Fitting a nanobody to a DUF59 protein

A tyrosine on a strand stands out at this site, with helices on one side and a loop carrying isoleucine and proline on the other. The target is a DUF59 domain-containing protein from Micrococcales, and the binder is a nanobody. All structures and outcomes here are computed predictions, and none comes from an experiment.

Target: MTPPRTTAEPAGDERMRQLQAARDALSYVFDPELEVDLVNLGLVYGIEHDADGTIVLTLTLTTPECPLTHRIEQDIDFHLKHVVPAYRISWVWIPRWHEGLITEEGRDMLLTAGYRVSVRKFGL

Starting nanobody: QVQLAETGGGLVQPGGARTLSCAASESLDSFLLVGWYRQAPGKPRELVAEIKGRSTTRYGDSLKGRFTISRDNAANTVNLQMNNLAPEDTALYYCNAIPRGSPLSPLYWGQGTQVTVSS

Predicted structure:
Amino acid sequence: MTPPRTTAEPAGDERMRQLQAARDALSYVFDPELEVDLVNLGLVYGIEHDADGTIVLTLTLTTPECPLTHRIEQDIDFHLKHVVPAYRISWVWIPRWHEGLITEEGRDMLLTAGYRVSVRKFGL
Amino acid sequence: QVQLAETGGGLVQPGGARTLSCAASESLDSFLLVGWYRQAPGKPRELVAEIKGRSTTRYGDSLKGRFTISRDNAANTVNLQMNNLAPEDTALYYCNAIPRGSPLSPLYWGQGTQVTVSS
């Protein structure tokens, strides 16, 4: 019997694979008011395992009192529930999000959609 | 992984000054944002100041004139100069960093340093 190529992989490689898979899944989840995904908007502050092996998604929103968390959670579940064994969402409002967190790709996506990102609008 | 170490806290008389330092275990160039936050007992944690890159700064409301954030590349620290301290400034002060490798490199908080302004 030939051993499978993945049977001897270190636990660290599988953990990183799961984190990368979660990150990739989140790139299909879009802000309902912008045509940019959560990763490129800089709304994902972290993806990591907790002590139980559950993936924790540390998320924020462009406005902390936005009522859209439920829609975003539904979209996340659609893209993630079959990708990783277990996950949970930790909503945080500190550090406060501002446009300086948008990735270069995210800025390009906003410009393509005819939306201009202005540092002055966010008090920078 | 990333470690942030705050120093410079302690007891201060009203009207006094103090400089806090946040030393990072990696080059400051690996971070998108580094900031100082504070939390007084029974209050939410709040922004004091942050610096993006080498020189772009933001301050919490009403703090800009008394508090100054700066970056010391030689020491690899982000410093908070606090002037004219009052009892209201008594808090645990935290360093926060958002790495350029976010989100697979998650944001990080230091353990905090206490500043106590005697009343």

Numbering runs sequentially along each chain, with no antibody scheme. At the start, the binder's CDR3 loop lies against target Y45 and the helix bearing R23. CDR1 meets target L101, CDR2 reaches target H98 and G100, and the framework covers target I94 and P95. Each step mutates the binder and is compared with the parent sequence, the best design so far.

1. Problem: What does R58→Q + S102→H do across CDR2 and CDR3? Solution: Predicted binding is sharply reduced. R58 rests on target H98 in the parent, and S102 hydrogen-bonds to the backbone of target V44. The variant cannot be placed reliably, so its contacts offer no explanation.

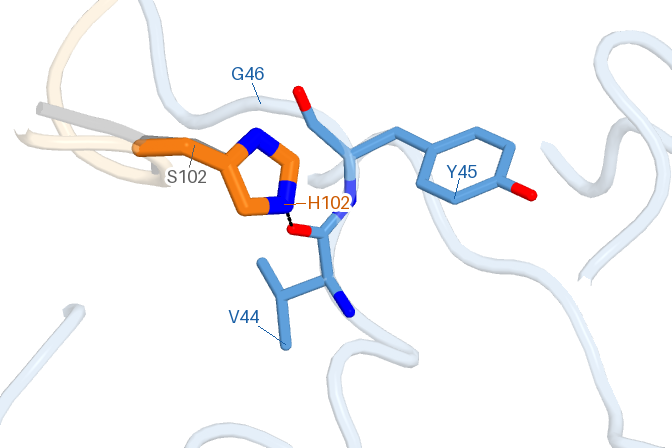
S102→H near target V44, Y45 and G46, with the old side chain gray, the new one orange and target residues blue. Only one of the repeated predictions is pictured each time, with dashes for its possible hydrogen bonds; the description keeps to bonds found in a majority of the models.

2. Problem: How does CDR3 take P103→G + L104→V? Solution: Predicted binding is improved, and both mutations enter the parent sequence. G103 gives up proline's broad contact with target R23, V44, G46 and I47, while V104 trades target Q20 for M16 and keeps L19 and R23. Backbone bonds to target V44 and Y45 disappear, and the one to I47 now comes from S105. Binder N96 gains target P95, and I98 gains both Y45 and P95. Glycine's flexibility may let the loop resettle, though neither mutation is tested alone.

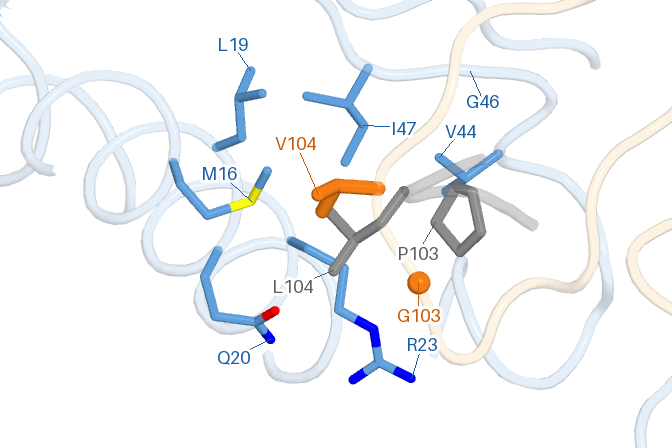
P103→G + L104→V beside target M16, L19, R23 and I47.

3. Problem: What follows from S102→E + S105→N in CDR3? Solution: The predicted effect is strongly negative. E102 only grazes target R23 and T103, and N105 bonds to the backbone of target V44 in place of I47. The pose shifts, costing binder L33, K52 and R58 their contacts with target L101, G100 and H98.

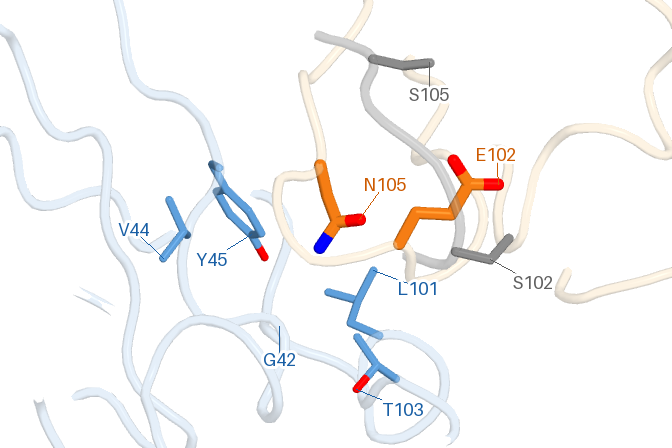
S102→E + S105→N near target V44, L101 and T103, with the old binder laid onto the new pose.

4. Problem: Does K52→R + T56→I suit CDR2? Solution: Predicted binding is reduced. K52's hydrogen bond to the backbone of target G100 goes as the nanobody docks differently. R52 forms a salt bridge with target D37, and position 56, previously free, meets target E105, D108 and M109. These contacts belong to another pose and apparently fail to replace the original ones.

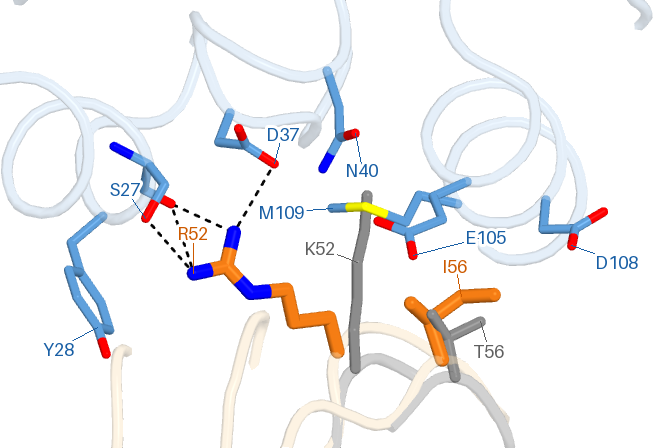
K52→R + T56→I near target S27, D37 and M109, with the old binder laid onto the new pose.

5. Problem: What happens with R58→G + P106→K? Solution: Predicted binding is greatly reduced. K106 adds a salt bridge to target E48, which proline simply leans against. But G58 loses the hydrogen bond and packing with target H98, V104 leaves target R23, and L107 leaves target T58. An exposed charge pair competes with water and may repay little of that loss.

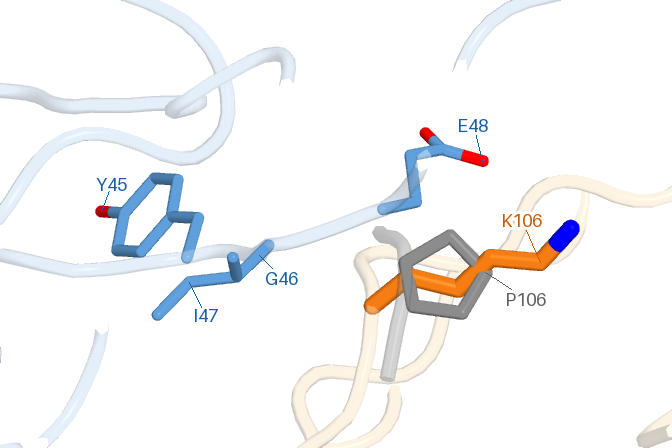
P106→K beside target I47 and E48.

6. Problem: How does E50→K + S105→L fare? Solution: The predicted effect is large and negative, and no dependable pose emerges. In the parent, E50 hydrogen-bonds to target H98 and S105 pairs with the backbone of target I47. Either reversing the charge or adding bulk beside the strand could be responsible.

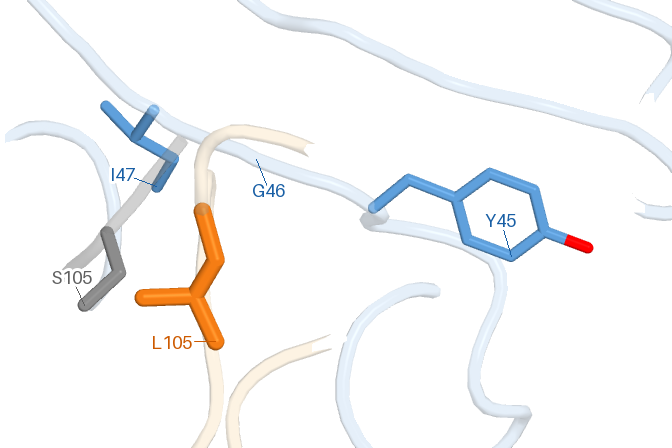
S105→L near target Y45, G46 and I47, with the variant laid onto the earlier pose.

7. Problem: What about V104→L + S105→H in CDR3? Solution: Predicted binding is reduced by a wide margin. The parent's contacts with target M16, L19, R23 and I47 give way to an uncertain placement. Leucine occupies 104 in the starting design, which makes histidine the likelier culprit, although the loop has since changed.

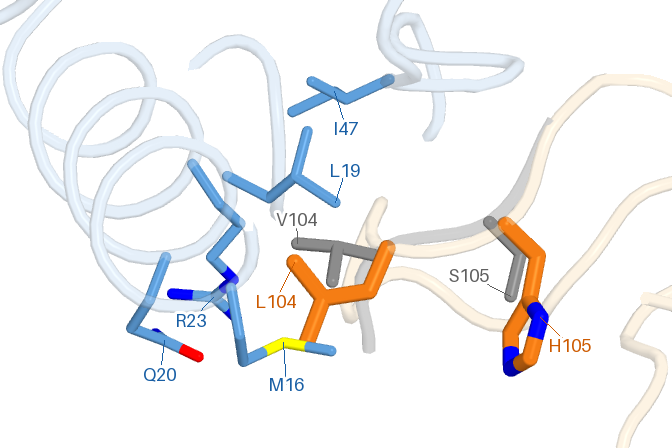
V104→L + S105→H near target M16, L19, R23 and I47.

8. Problem: Where does V104→G + P106→Q lead? Solution: The predicted effect is heavily negative. The nanobody adopts another pose, with G104 merely brushing target Y28, F30 and E35, and Q106 holding no lasting contact. Losing both valine's nonpolar grip on the helix and proline's stiffness plausibly unseats CDR3.

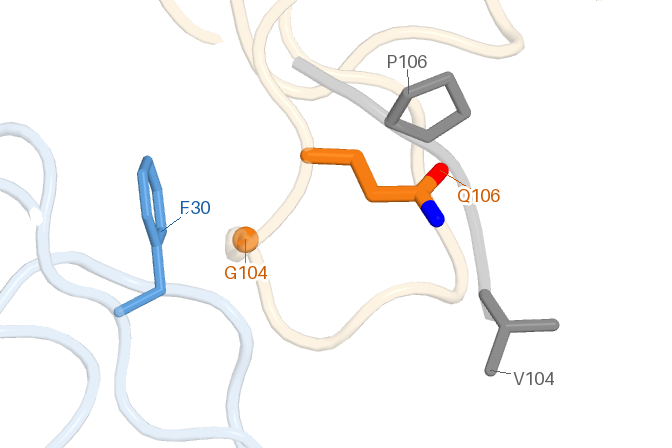
V104→G + P106→Q near target F30, with the old binder laid onto the new pose.

9. Problem: What comes of S102→R + V104→I? Solution: Predicted binding is reduced. R102 gains a hydrogen bond through its backbone to target R23, while I104 swaps target M16 for Q20. The contacts do not clearly explain the decline, though two nearby arginines may repel.

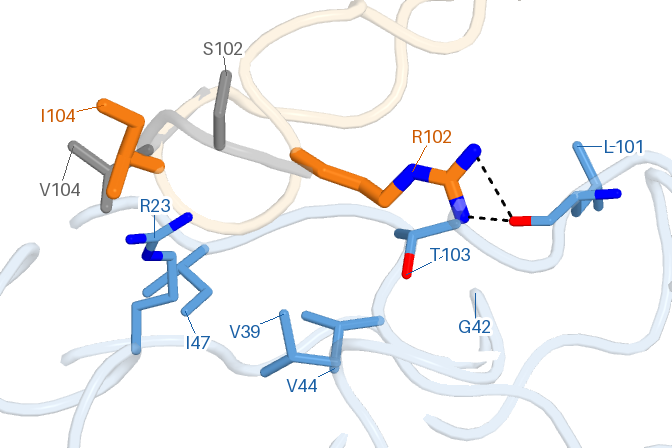
S102→R + V104→I near target R23, V39 and I47.

10. Problem: How do CDR1 and CDR3 respond to L32→T + P106→D? Solution: Predicted binding is steeply reduced. The nanobody relocates, so position 32 moves from target L101 to F30, and 106 leaves target E48 to skim R71. In the parent's pose, threonine would offer less nonpolar surface and aspartate would face a like charge, and either might drive the move.

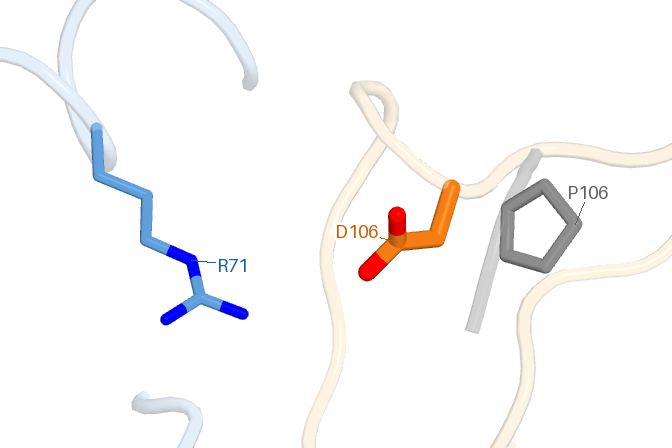
P106→D near target R71, with the old binder laid onto the new pose.

11. Problem: What is the effect of R58→Y + S105→R? Solution: The predicted effect is negative. Y58 still lies against target H98 but lacks arginine's hydrogen bond, and R105 keeps the backbone link to target I47. The missing bond or the extra bulk at 105 could account for it.

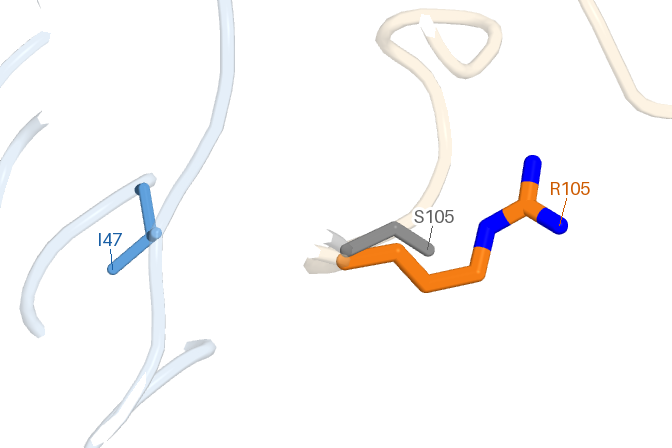
S105→R beside target I47.

12. Problem: What does K52→L + R58→N do to CDR2? Solution: Predicted binding is essentially unchanged, and the parent sequence stays. L52 replaces the hydrogen bond to target G100 with packing against G100 and F122, and removes a positive charge near target R107. N58 lets go of target H98. Either gains and losses cancel, or these contacts matter little.

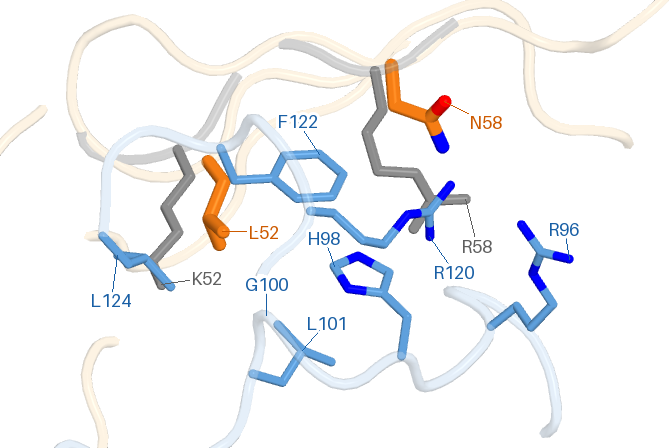
K52→L + R58→N near target H98, G100 and F122.

13. Problem: How does I98→S + P106→L play out in CDR3? Solution: The predicted effect is severely negative. The pose changes, and neither new residue holds a stable contact. Serine is probably too small and polar to bridge target Y45, P95 and L101 as I98 does, but losing the proline beside target E48 may matter as much.

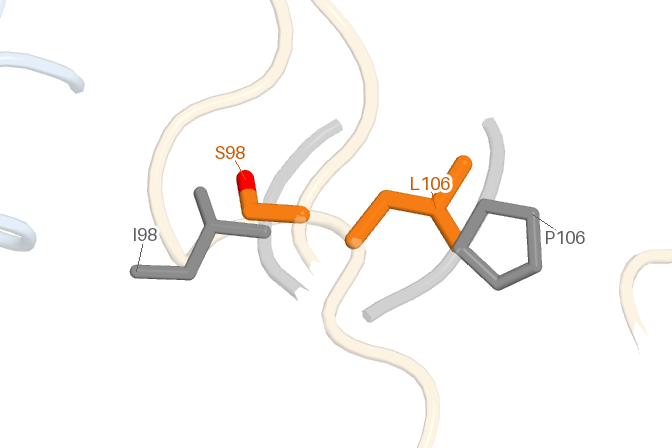
I98→S + P106→L, with the old binder laid onto the new pose and no target residue close enough to draw.

14. Problem: What results from S102→Y + S105→G? Solution: Predicted binding is about the same, so neither mutation is kept. Y102 reaches target T103, and both G105 and G103 bond to the backbone of target I47, a link that needs no side chain. Perhaps offsetting this, I98 loses target L101 and G101 loses its bond to target R23.

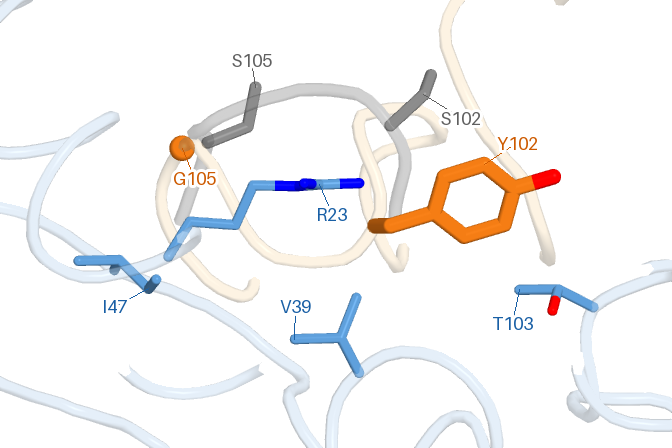
S102→Y + S105→G near target R23, I47 and T103.

15. Problem: What does G101→P + S102→D bring to CDR3? Solution: The predicted effect is positive, and both mutations join the parent sequence. P101 retains the hydrogen bond from its backbone to target R23 and adds packing against target T103. D102, like serine, only grazes R23. Proline may steady the loop, and aspartate may complement the arginine's charge, but their shares cannot be separated.

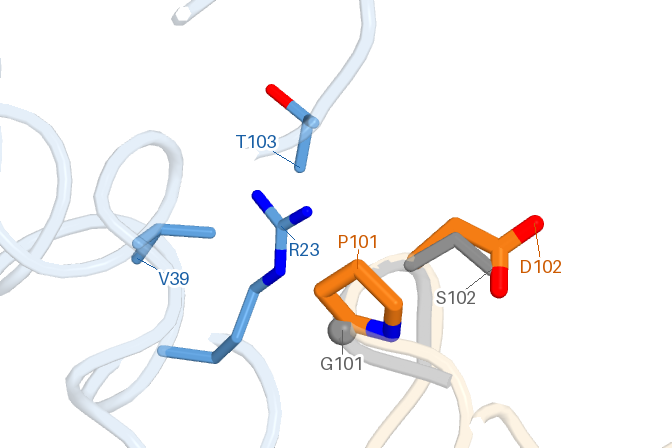
G101→P + S102→D near target R23, V39 and T103.

16. Problem: What happens under L32→G + P99→I? Solution: Predicted binding is drastically reduced. I99 keeps target Y45 and adds G46, and E50 settles against target H98. However, G32 abandons target L101 and L107 slips off target P95. The lost nonpolar cover, or a looser CDR3, seems to outweigh the additions.

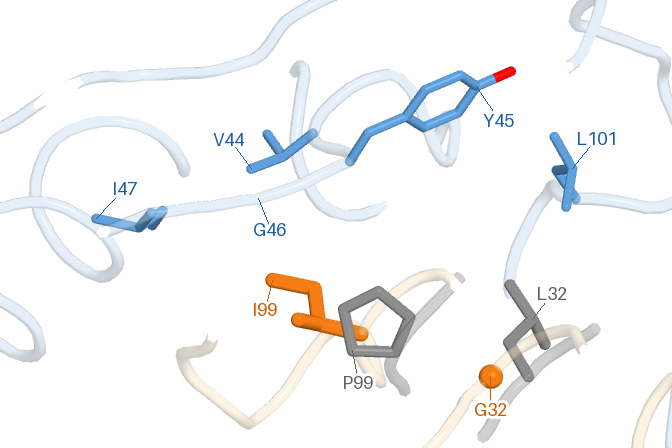
L32→G + P99→I near target Y45, G46 and L101.

17. Problem: How does CDR3 handle P99→N + L107→I? Solution: The predicted effect is strongly negative. I107 gains a backbone bond with target Y45 but loses target T58. N99 and I98 both leave Y45, N96 leaves target P95, and S105 releases target I47. Such widespread losses suggest a change in loop shape.

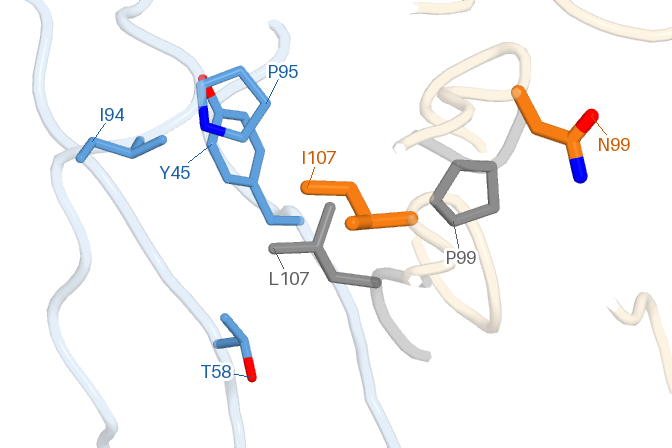
P99→N + L107→I near target Y45, T58 and P95.

18. Problem: What follows from S105→T + P106→A? Solution: Predicted binding is reduced. T105 preserves the backbone bond to target I47, A106 still touches target E48, and L107 gains a backbone bond with target Y45. The contacts leave the decline unexplained, though proline's rigidity may be missed.

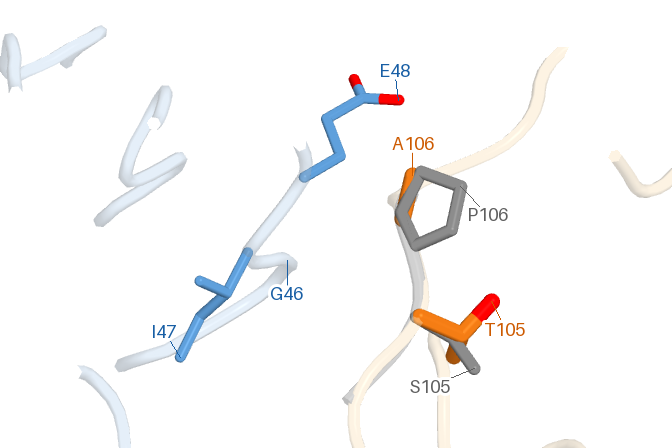
S105→T + P106→A beside target G46, I47 and E48.

The best design comes from step 15 and carries G101→P + S102→D + P103→G + L104→V. Its predicted binding is greatly improved over the start, and its interface is modelled with confidence.

Final nanobody: QVQLAETGGGLVQPGGARTLSCAASESLDSFLLVGWYRQAPGKPRELVAEIKGRSTTRYGDSLKGRFTISRDNAANTVNLQMNNLAPEDTALYYCNAIPRPDGVSPLYWGQGTQVTVSS

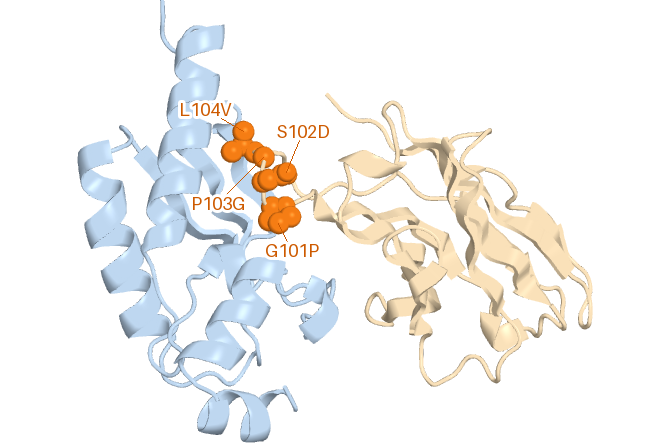
The final complex, with the target pale blue, the binder pale orange and side chains that differ from the start as orange spheres.

The predictions favor nonpolar cover for target Y45, I94, P95 and L101, supplied by binder L32, L33, Y37, I98, P99, L107 and W109. They favor a compact valine at binder 104 against target M16, L19 and R23, in a loop with proline at 101, aspartate at 102 and glycine at 103. Binder 105 pairs with the backbone of target I47 and does best as serine or glycine. In CDR2, the best design keeps E50 bonded to target H98, while 52 and 58 allow some variation.

Because mutations come in pairs, the warnings are inferences. Every variant that replaces P99 or P106, shrinks L32 or I98, or enlarges S105 has reduced predicted binding. The predictions also argue against trading nonpolar contacts and loop shape for an extra salt bridge or hydrogen bond.